Nanobody mutations at a helical site on a Kocuria metallo-endopeptidase

How can a binder cover greasy side chains when charged ones lie right beside them? This site on the ImmA/IrrE family metallo-endopeptidase from Kocuria sets leucines, a methionine and a tryptophan among acidic residues, mostly on helices. Burying hydrocarbon is generally favorable, while taking water away from a carboxylate has a cost.

Target sequence: MYDPWEHAEQLGLSVRYTPSLGTMGLYEHGTIWLLPDMAQRVERCVLAHELSHAVHGDEPTNDRALYARREQRADREAARWLISEGDLRRCAQMTDDMGAWALELDVTGWILTARLQDLEKENAA

Starting nanobody (VHH): QWQLVESGGGLVQAGGSLRLSCTASGFTLPPLYMGWYRQTAGNEREWVAMIILSRTTFYADSVKGRFTISRDNAKNTVYLQMNSLKPEDTAVYYCATSSFIFSGDRSWGQGTPVTVSS

Predicted structure:
Amino acid sequence: MYDPWEHAEQLGLSVRYTPSLGTMGLYEHGTIWLLPDMAQRVERCVLAHELSHAVHGDEPTNDRALYARREQRADREAARWLISEGDLRRCAQMTDDMGAWALELDVTGWILTARLQDLEKENAA
Amino acid sequence: QWQLVESGGGLVQAGGSLRLSCTASGFTLPPLYMGWYRQTAGNEREWVAMIILSRTTFYADSVKGRFTISRDNAKNTVYLQMNSLKPEDTAVYYCATSSFIFSGDRSWGQGTPVTVSS
Repeated sequence: MYDPWEHAEQLGLSVRYTPSLGTMGLYEHGTIWLLPDMAQRVERCVLAHELSHAVHGDEPTNDRALYARREQRADREAARWLISEGDLRRCAQMTDDMGAWALELDVTGWILTARLQDLEKENAA
Repeated sequence: QWQLVESGGGLVQAGGSLRLSCTASGFTLPPLYMGWYRQTAGNEREWVAMIILSRTTFYADSVKGRFTISRDNAKNTVYLQMNSLKPEDTAVYYCATSSFIFSGDRSWGQGTPVTVSS
């Protein structure tokens, strides 16, 4: 099972917490910053999202179009790491309530949504 | 709420095929979720297949490889192609649709009976 804390360690990244961050997470100069006291499910998804920025060497930018593209990629990539297609098929056998899928997979609703949208795009190919 | 009209049910021999249709109307936006369920007397409805958005599909293990769900977005219609039918597929088949991914706001059809004889 994918563990973003292990992933950060493998990449040699620092993960640090600050209550004054102004956002849930940020990647800058080899450090991932997180808000403290997020629910574990939320923190797991935020860390995976920031790891996508780290893997691609994304640094803060004032270019709104570039920022938006990077955020979309980061959500898509984090969702792929956190949720396999097999995970989705297993959840569908258990229930048709997709809110329950997010809880079962230990992810946020926005990461689950990103995974389903990504799967939809893949199926168009 | 969507208004749902199901069709295509009937009597078929084991090993045969049927194609079910369900047309949704009532809102100006296409449904986000469309799915098929089935029910035998005295039992709860059992999920069979779902299609999310336009082509993302999931199937119950009991029908995987035999049933195919598809949709025509222009017609707001979902289809269930049922092949290699078995007597245990005998049920009333219901379609459901929703503009949201949560199950609590789904609209249901009246059902179409399917009988598979041995």

All structures and changes in binding here come from prediction, not measurement. Residues are numbered sequentially along each chain, without an antibody numbering scheme. Every mutation is in the binder, and each trial is compared with the baseline, the best design up to that point.

1. What does Ile101Asn do in CDR3? Predicted affinity is lower. Isoleucine rests against the target's Met98, whereas the asparagine variant cannot be placed reliably on the target. A polar amide is probably a poor partner for the greasy methionine.

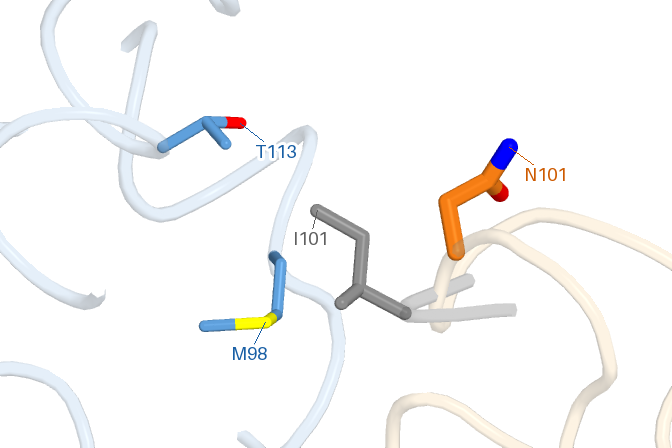
Ile101Asn near the target's Met98 and Thr113, with the old side chain gray, the new one orange and target residues blue. Only one of the repeated predictions is pictured each time, with dashes for its possible hydrogen bonds; the text counts only contacts that most of the models share.

2. How does Ile52Leu fare in CDR2? It gives a poorer predicted binder. Isoleucine touches the target's Met98 and Leu116, and with leucine the docking becomes uncertain. Since the two are isomers, the position of the branch seems to matter.

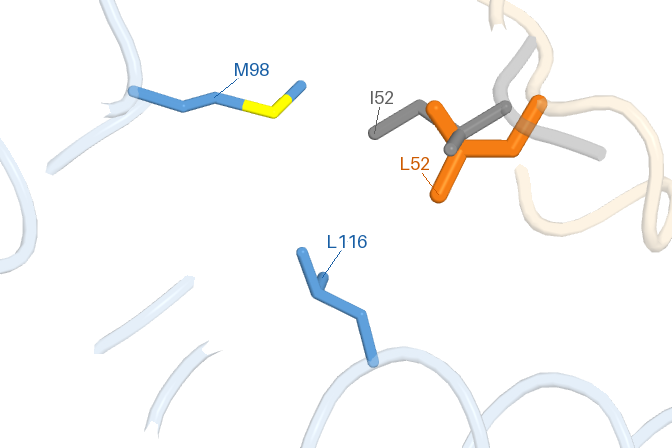
Ile52Leu laid onto the earlier design's pose, beside the target's Met98 and Leu116.

3. What follows from Gly104Ser in CDR3? It is predicted to boost binding, and it joins the baseline. Neither residue keeps a lasting contact with the target, so contacts do not explain the gain. Serine, being less flexible, may steady the loop.

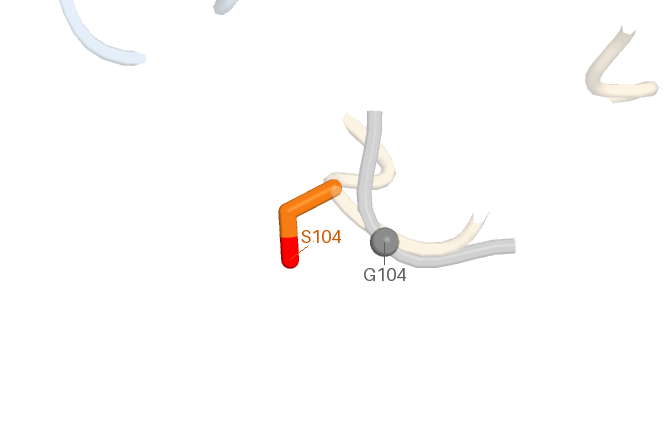
Gly104Ser, with no target residue close enough to draw.

4. What happens when Tyr33Ala in CDR1 accompanies Tyr59Phe in CDR2? The pair is predicted to be harmful. In the baseline, Tyr33 lies against the target's Met98, and Tyr59 makes a backbone hydrogen bond to the target's Gln93. The variant has no dependable placement. Phenylalanine could still make a backbone bond, so losing the ring at 33 is the likelier cause, but neither mutation is tested alone.

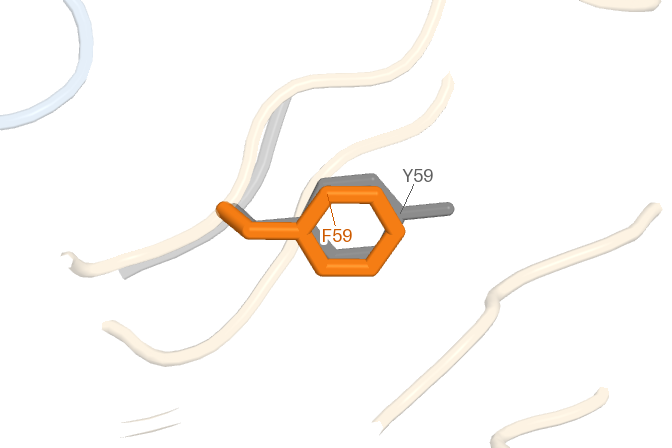
Tyr59Phe, with no target residue near enough to show.

5. How do Ile101Met and Arg106His act together in CDR3? Predicted affinity is much lower. Isoleucine contacts the target's Met98 and Leu116, while arginine forms a salt bridge with the target's Asp96 and a hydrogen bond to its backbone. The variant's contacts are uncertain. Histidine, shorter and mostly neutral, probably cannot replace arginine, though the flexible methionine may share the blame.

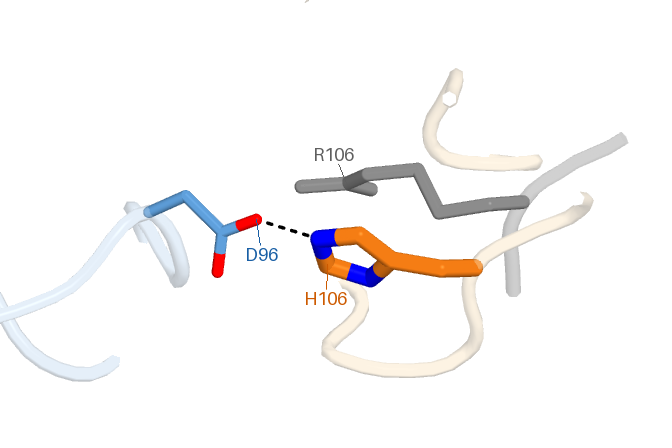
Arg106His beside the target's Asp96.

6. What is the effect of Phe102Pro in CDR3? It is predicted to diminish binding sharply. The phenyl ring covers the target's Met98, Gly109 and Leu112, and no convincing complex emerges with proline. Proline offers less hydrophobic surface and restricts the backbone, either of which could account for the loss.

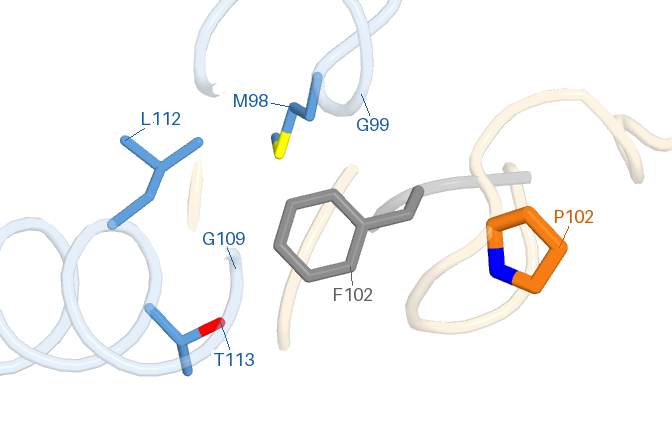
Phe102Pro among the target's Met98, Gly99, Gly109, Leu112 and Thr113.

7. Where does Met50Tyr in CDR2 lead? The variant is a far poorer predicted binder. Methionine fits against the target's Asp96 and Trp101, but tyrosine leaves the binding mode unresolved. A slim, flexible chain may suit a space that cannot take a rigid ring.

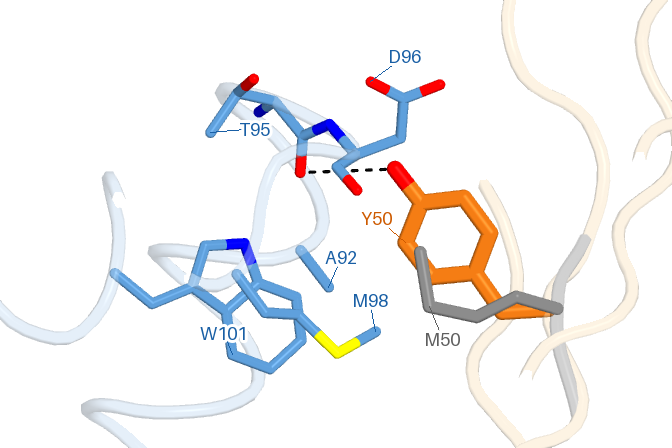
Met50Tyr with the target's Ala92, Asp96, Met98 and Trp101.

8. What comes of pairing Tyr59Arg in CDR2 with Arg106Asn in CDR3? Predicted affinity falls steeply. The baseline's tyrosine has its backbone bond to the target's Gln93 and its arginine pairs with the target's Asp96, while the variant cannot be positioned with any certainty. Both trials that replace Arg106 fare badly, which suggests that its charge and reach matter, although each includes a second mutation.

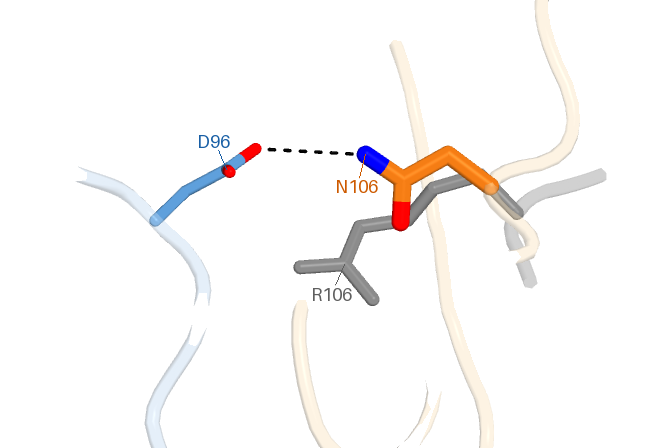
Arg106Asn next to the target's Asp96.

9. How does CDR2 respond to Met50Phe with Phe58Tyr? The combination is predicted to be very harmful. Methionine meets the target's Asp96 and Trp101, and the binder's Phe58 nestles among the target's Leu88, Arg89, Ala92 and Trp101. No trustworthy arrangement is found for the variant. A ring at 50 may again crowd the interface, or the added hydroxyl at 58 may be costly to bury; the trial cannot separate these.

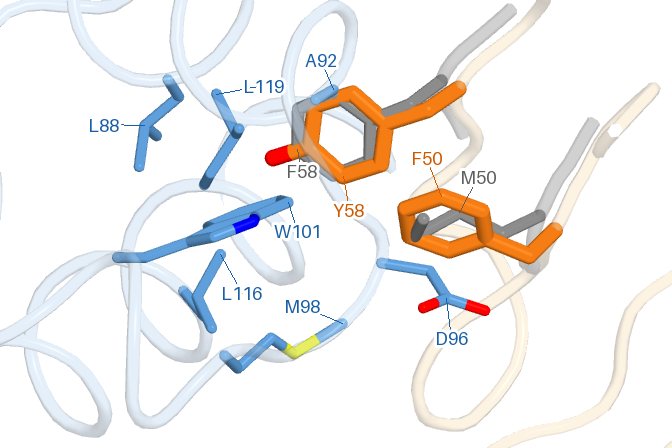
Phe58Tyr and Met50Phe with target residues including Leu88, Ala92, Asp96 and Trp101.

10. What about Arg55Gly in CDR2? Predicted affinity is far lower. Arginine makes a salt bridge and hydrogen bonds with the target's Glu120 and lies along the target's Asn123 and Ala124. With glycine, the fit is undetermined. Losing the charge and contact surface probably hurts, and the loop may also loosen.

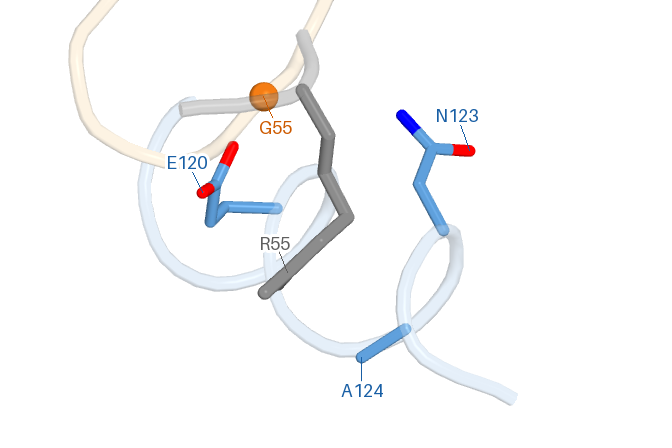
Arg55Gly laid onto the earlier design's pose, by the target's Glu120, Asn123 and Ala124.

11. How does Leu53Ile in CDR2 compare with the baseline? It is a much poorer predicted binder. Leucine leans on the target's Gln117 and Glu120, and the isoleucine variant finds no clear position. The contacts do not explain so large an effect, though branching next to the backbone might strain the loop.

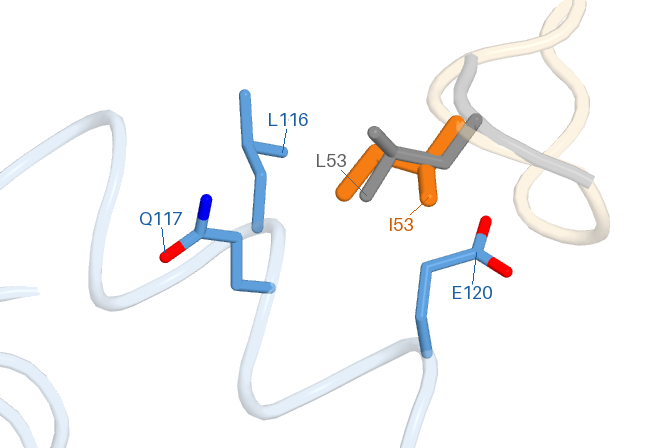
Leu53Ile near the target's Leu116, Gln117 and Glu120.

12. What does Thr56Val do in CDR2? It is predicted to boost binding greatly, and it is carried forward. Threonine touches the target's Leu119 and hydrogen-bonds to its Glu120; valine sits against both without those bonds. Nearby, the binder's Arg55 gains a backbone hydrogen bond to the target's Asn123, while the binder's Thr57 loses one to the target's Arg89. Valine swaps a hydroxyl for a methyl at nearly the same size, so nonpolar contact seems worth more here than the hydrogen bonds.

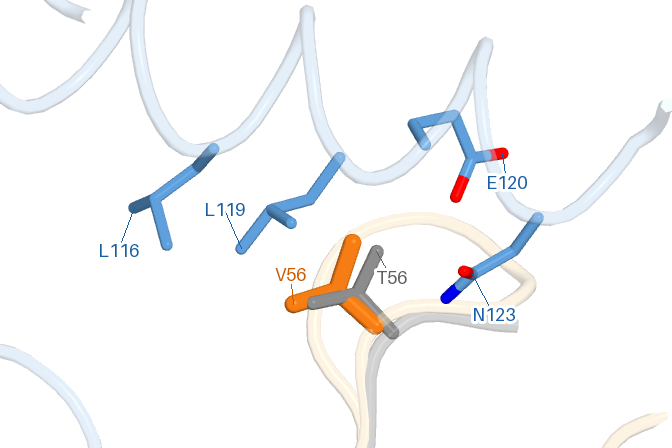
Thr56Val with the target's Leu116, Leu119, Glu120 and Asn123.

13. What results from Phe102Gly in CDR3? It is predicted to be strongly harmful. Where the ring covers the target's Met98, Gly109 and Leu112, glycine only grazes the target's Asp97, Met98 and Gly99. A new contact between the binder's Ile52 and the target's Trp101 does not compensate. As with proline, the position appears short of hydrophobic bulk.

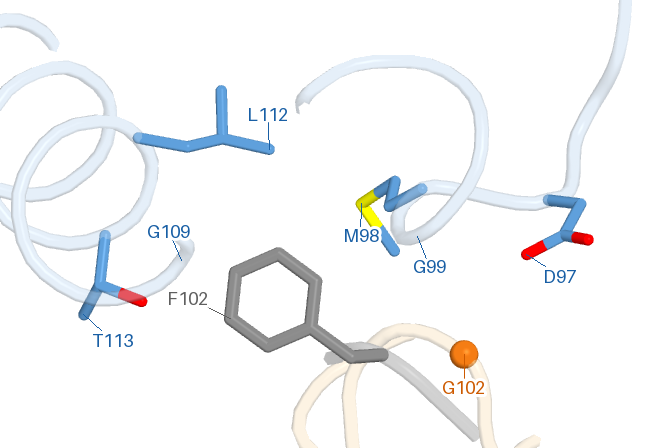
Phe102Gly with target residues including Asp97, Met98, Gly99, Gly109 and Leu112.

14. How do Tyr59Gln in CDR2 and Phe102Leu in CDR3 fare together? Predicted affinity is higher, and both enter the baseline. Glutamine keeps the backbone hydrogen bond to the target's Gln93. Leucine stays against the target's Met98 and Gly109 but no longer reaches its Leu112. It seems to supply enough hydrophobic bulk, yet these contacts do not explain the improvement.

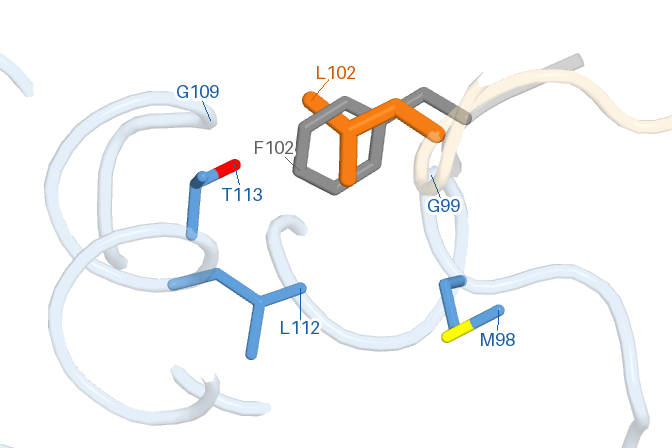
Phe102Leu among the target's Met98, Gly99, Gly109, Leu112 and Thr113.

15. What is the effect of Val56Asp in CDR2? Predicted binding is greatly diminished. Valine lies against the target's Leu119 and Glu120, and the aspartate variant yields no reliable complex. A carboxylate here would probably be repelled by the glutamate and poorly hydrated beside the leucine.

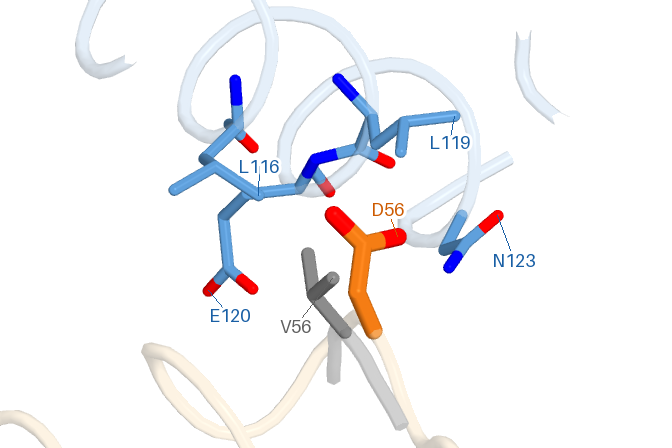
Val56Asp laid onto the earlier design's pose, near the target's Leu116, Leu119, Glu120 and Asn123.

16. What happens when Leu102Phe returns the ring to CDR3? The mutation is predicted to be harmless, with about the same affinity, and the baseline keeps leucine. Both residues touch the target's Met98 and Gly109, and phenylalanine regains the target's Leu112 to no evident benefit. This points to Tyr59Gln as the likely source of the gain in trial 14.

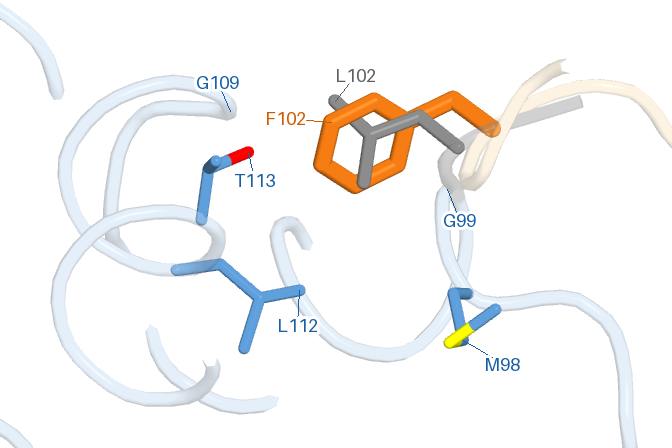
Leu102Phe among the target's Met98, Gly99, Gly109, Leu112 and Thr113.

17. Where does Val56Ile in CDR2 lead? Predicted affinity is lower, so valine stays. Isoleucine retains contact with the target's Leu119 and Glu120 and adds its Leu116, while the binder's Ile52 now reaches the target's Trp101. More contact need not mean a better fit, and the extra carbon may crowd the helix.

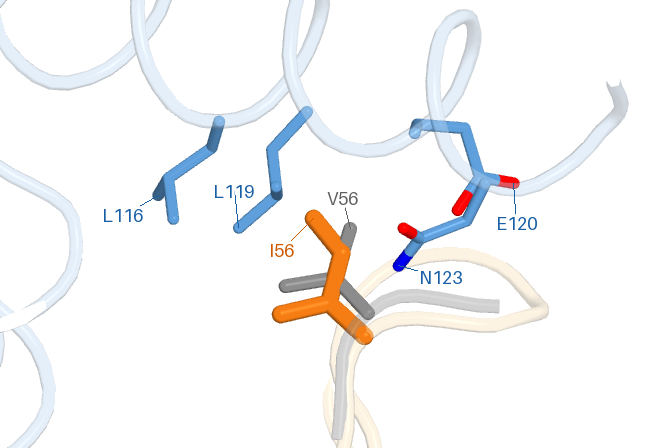
Val56Ile with the target's Leu116, Leu119, Glu120 and Asn123.

The best design overall comes from trial 14 and carries Thr56Val, Tyr59Gln, Phe102Leu and Gly104Ser. It is a far better predicted binder than the start, with a confidently modelled interface.

Final sequence: QWQLVESGGGLVQAGGSLRLSCTASGFTLPPLYMGWYRQTAGNEREWVAMIILSRVTFQADSVKGRFTISRDNAKNTVYLQMNSLKPEDTAVYYCATSSFILSSDRSWGQGTPVTVSS

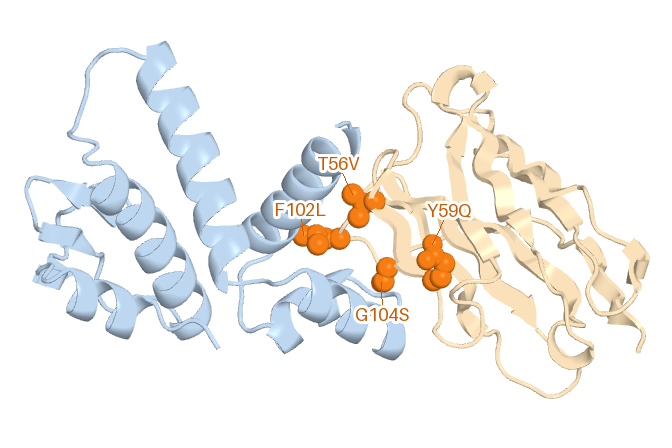
The whole final complex, with the target pale blue, the binder pale orange and side chains that differ from the start as orange spheres.

The predictions favor a binder with closely fitted nonpolar side chains, flanked by arginines that pair with the target's acids. In CDR2, they prefer a small hydrophobic valine at 56 against the target's Leu119, a flexible methionine at 50, and the particular shapes of Ile52 and Leu53. The binder's Phe58 covers the patch around the target's Trp101, though it is never varied alone. Around the target's Met98, the favored design places Tyr33, Ile101 and a bulky hydrophobic residue at 102, where leucine and phenylalanine serve about equally.

For the polar contacts, the predictions favor keeping the binder's Arg55 at the target's Glu120 and, on less direct evidence, the binder's Arg106 at the target's Asp96. Serine at 104 and probably glutamine at 59 help for reasons the contacts leave open. The changes to avoid are an acid or extra bulk at 56, rings at 50, isomer swaps at 52 and 53, asparagine at 101, glycine or proline at 102, and removal of either arginine.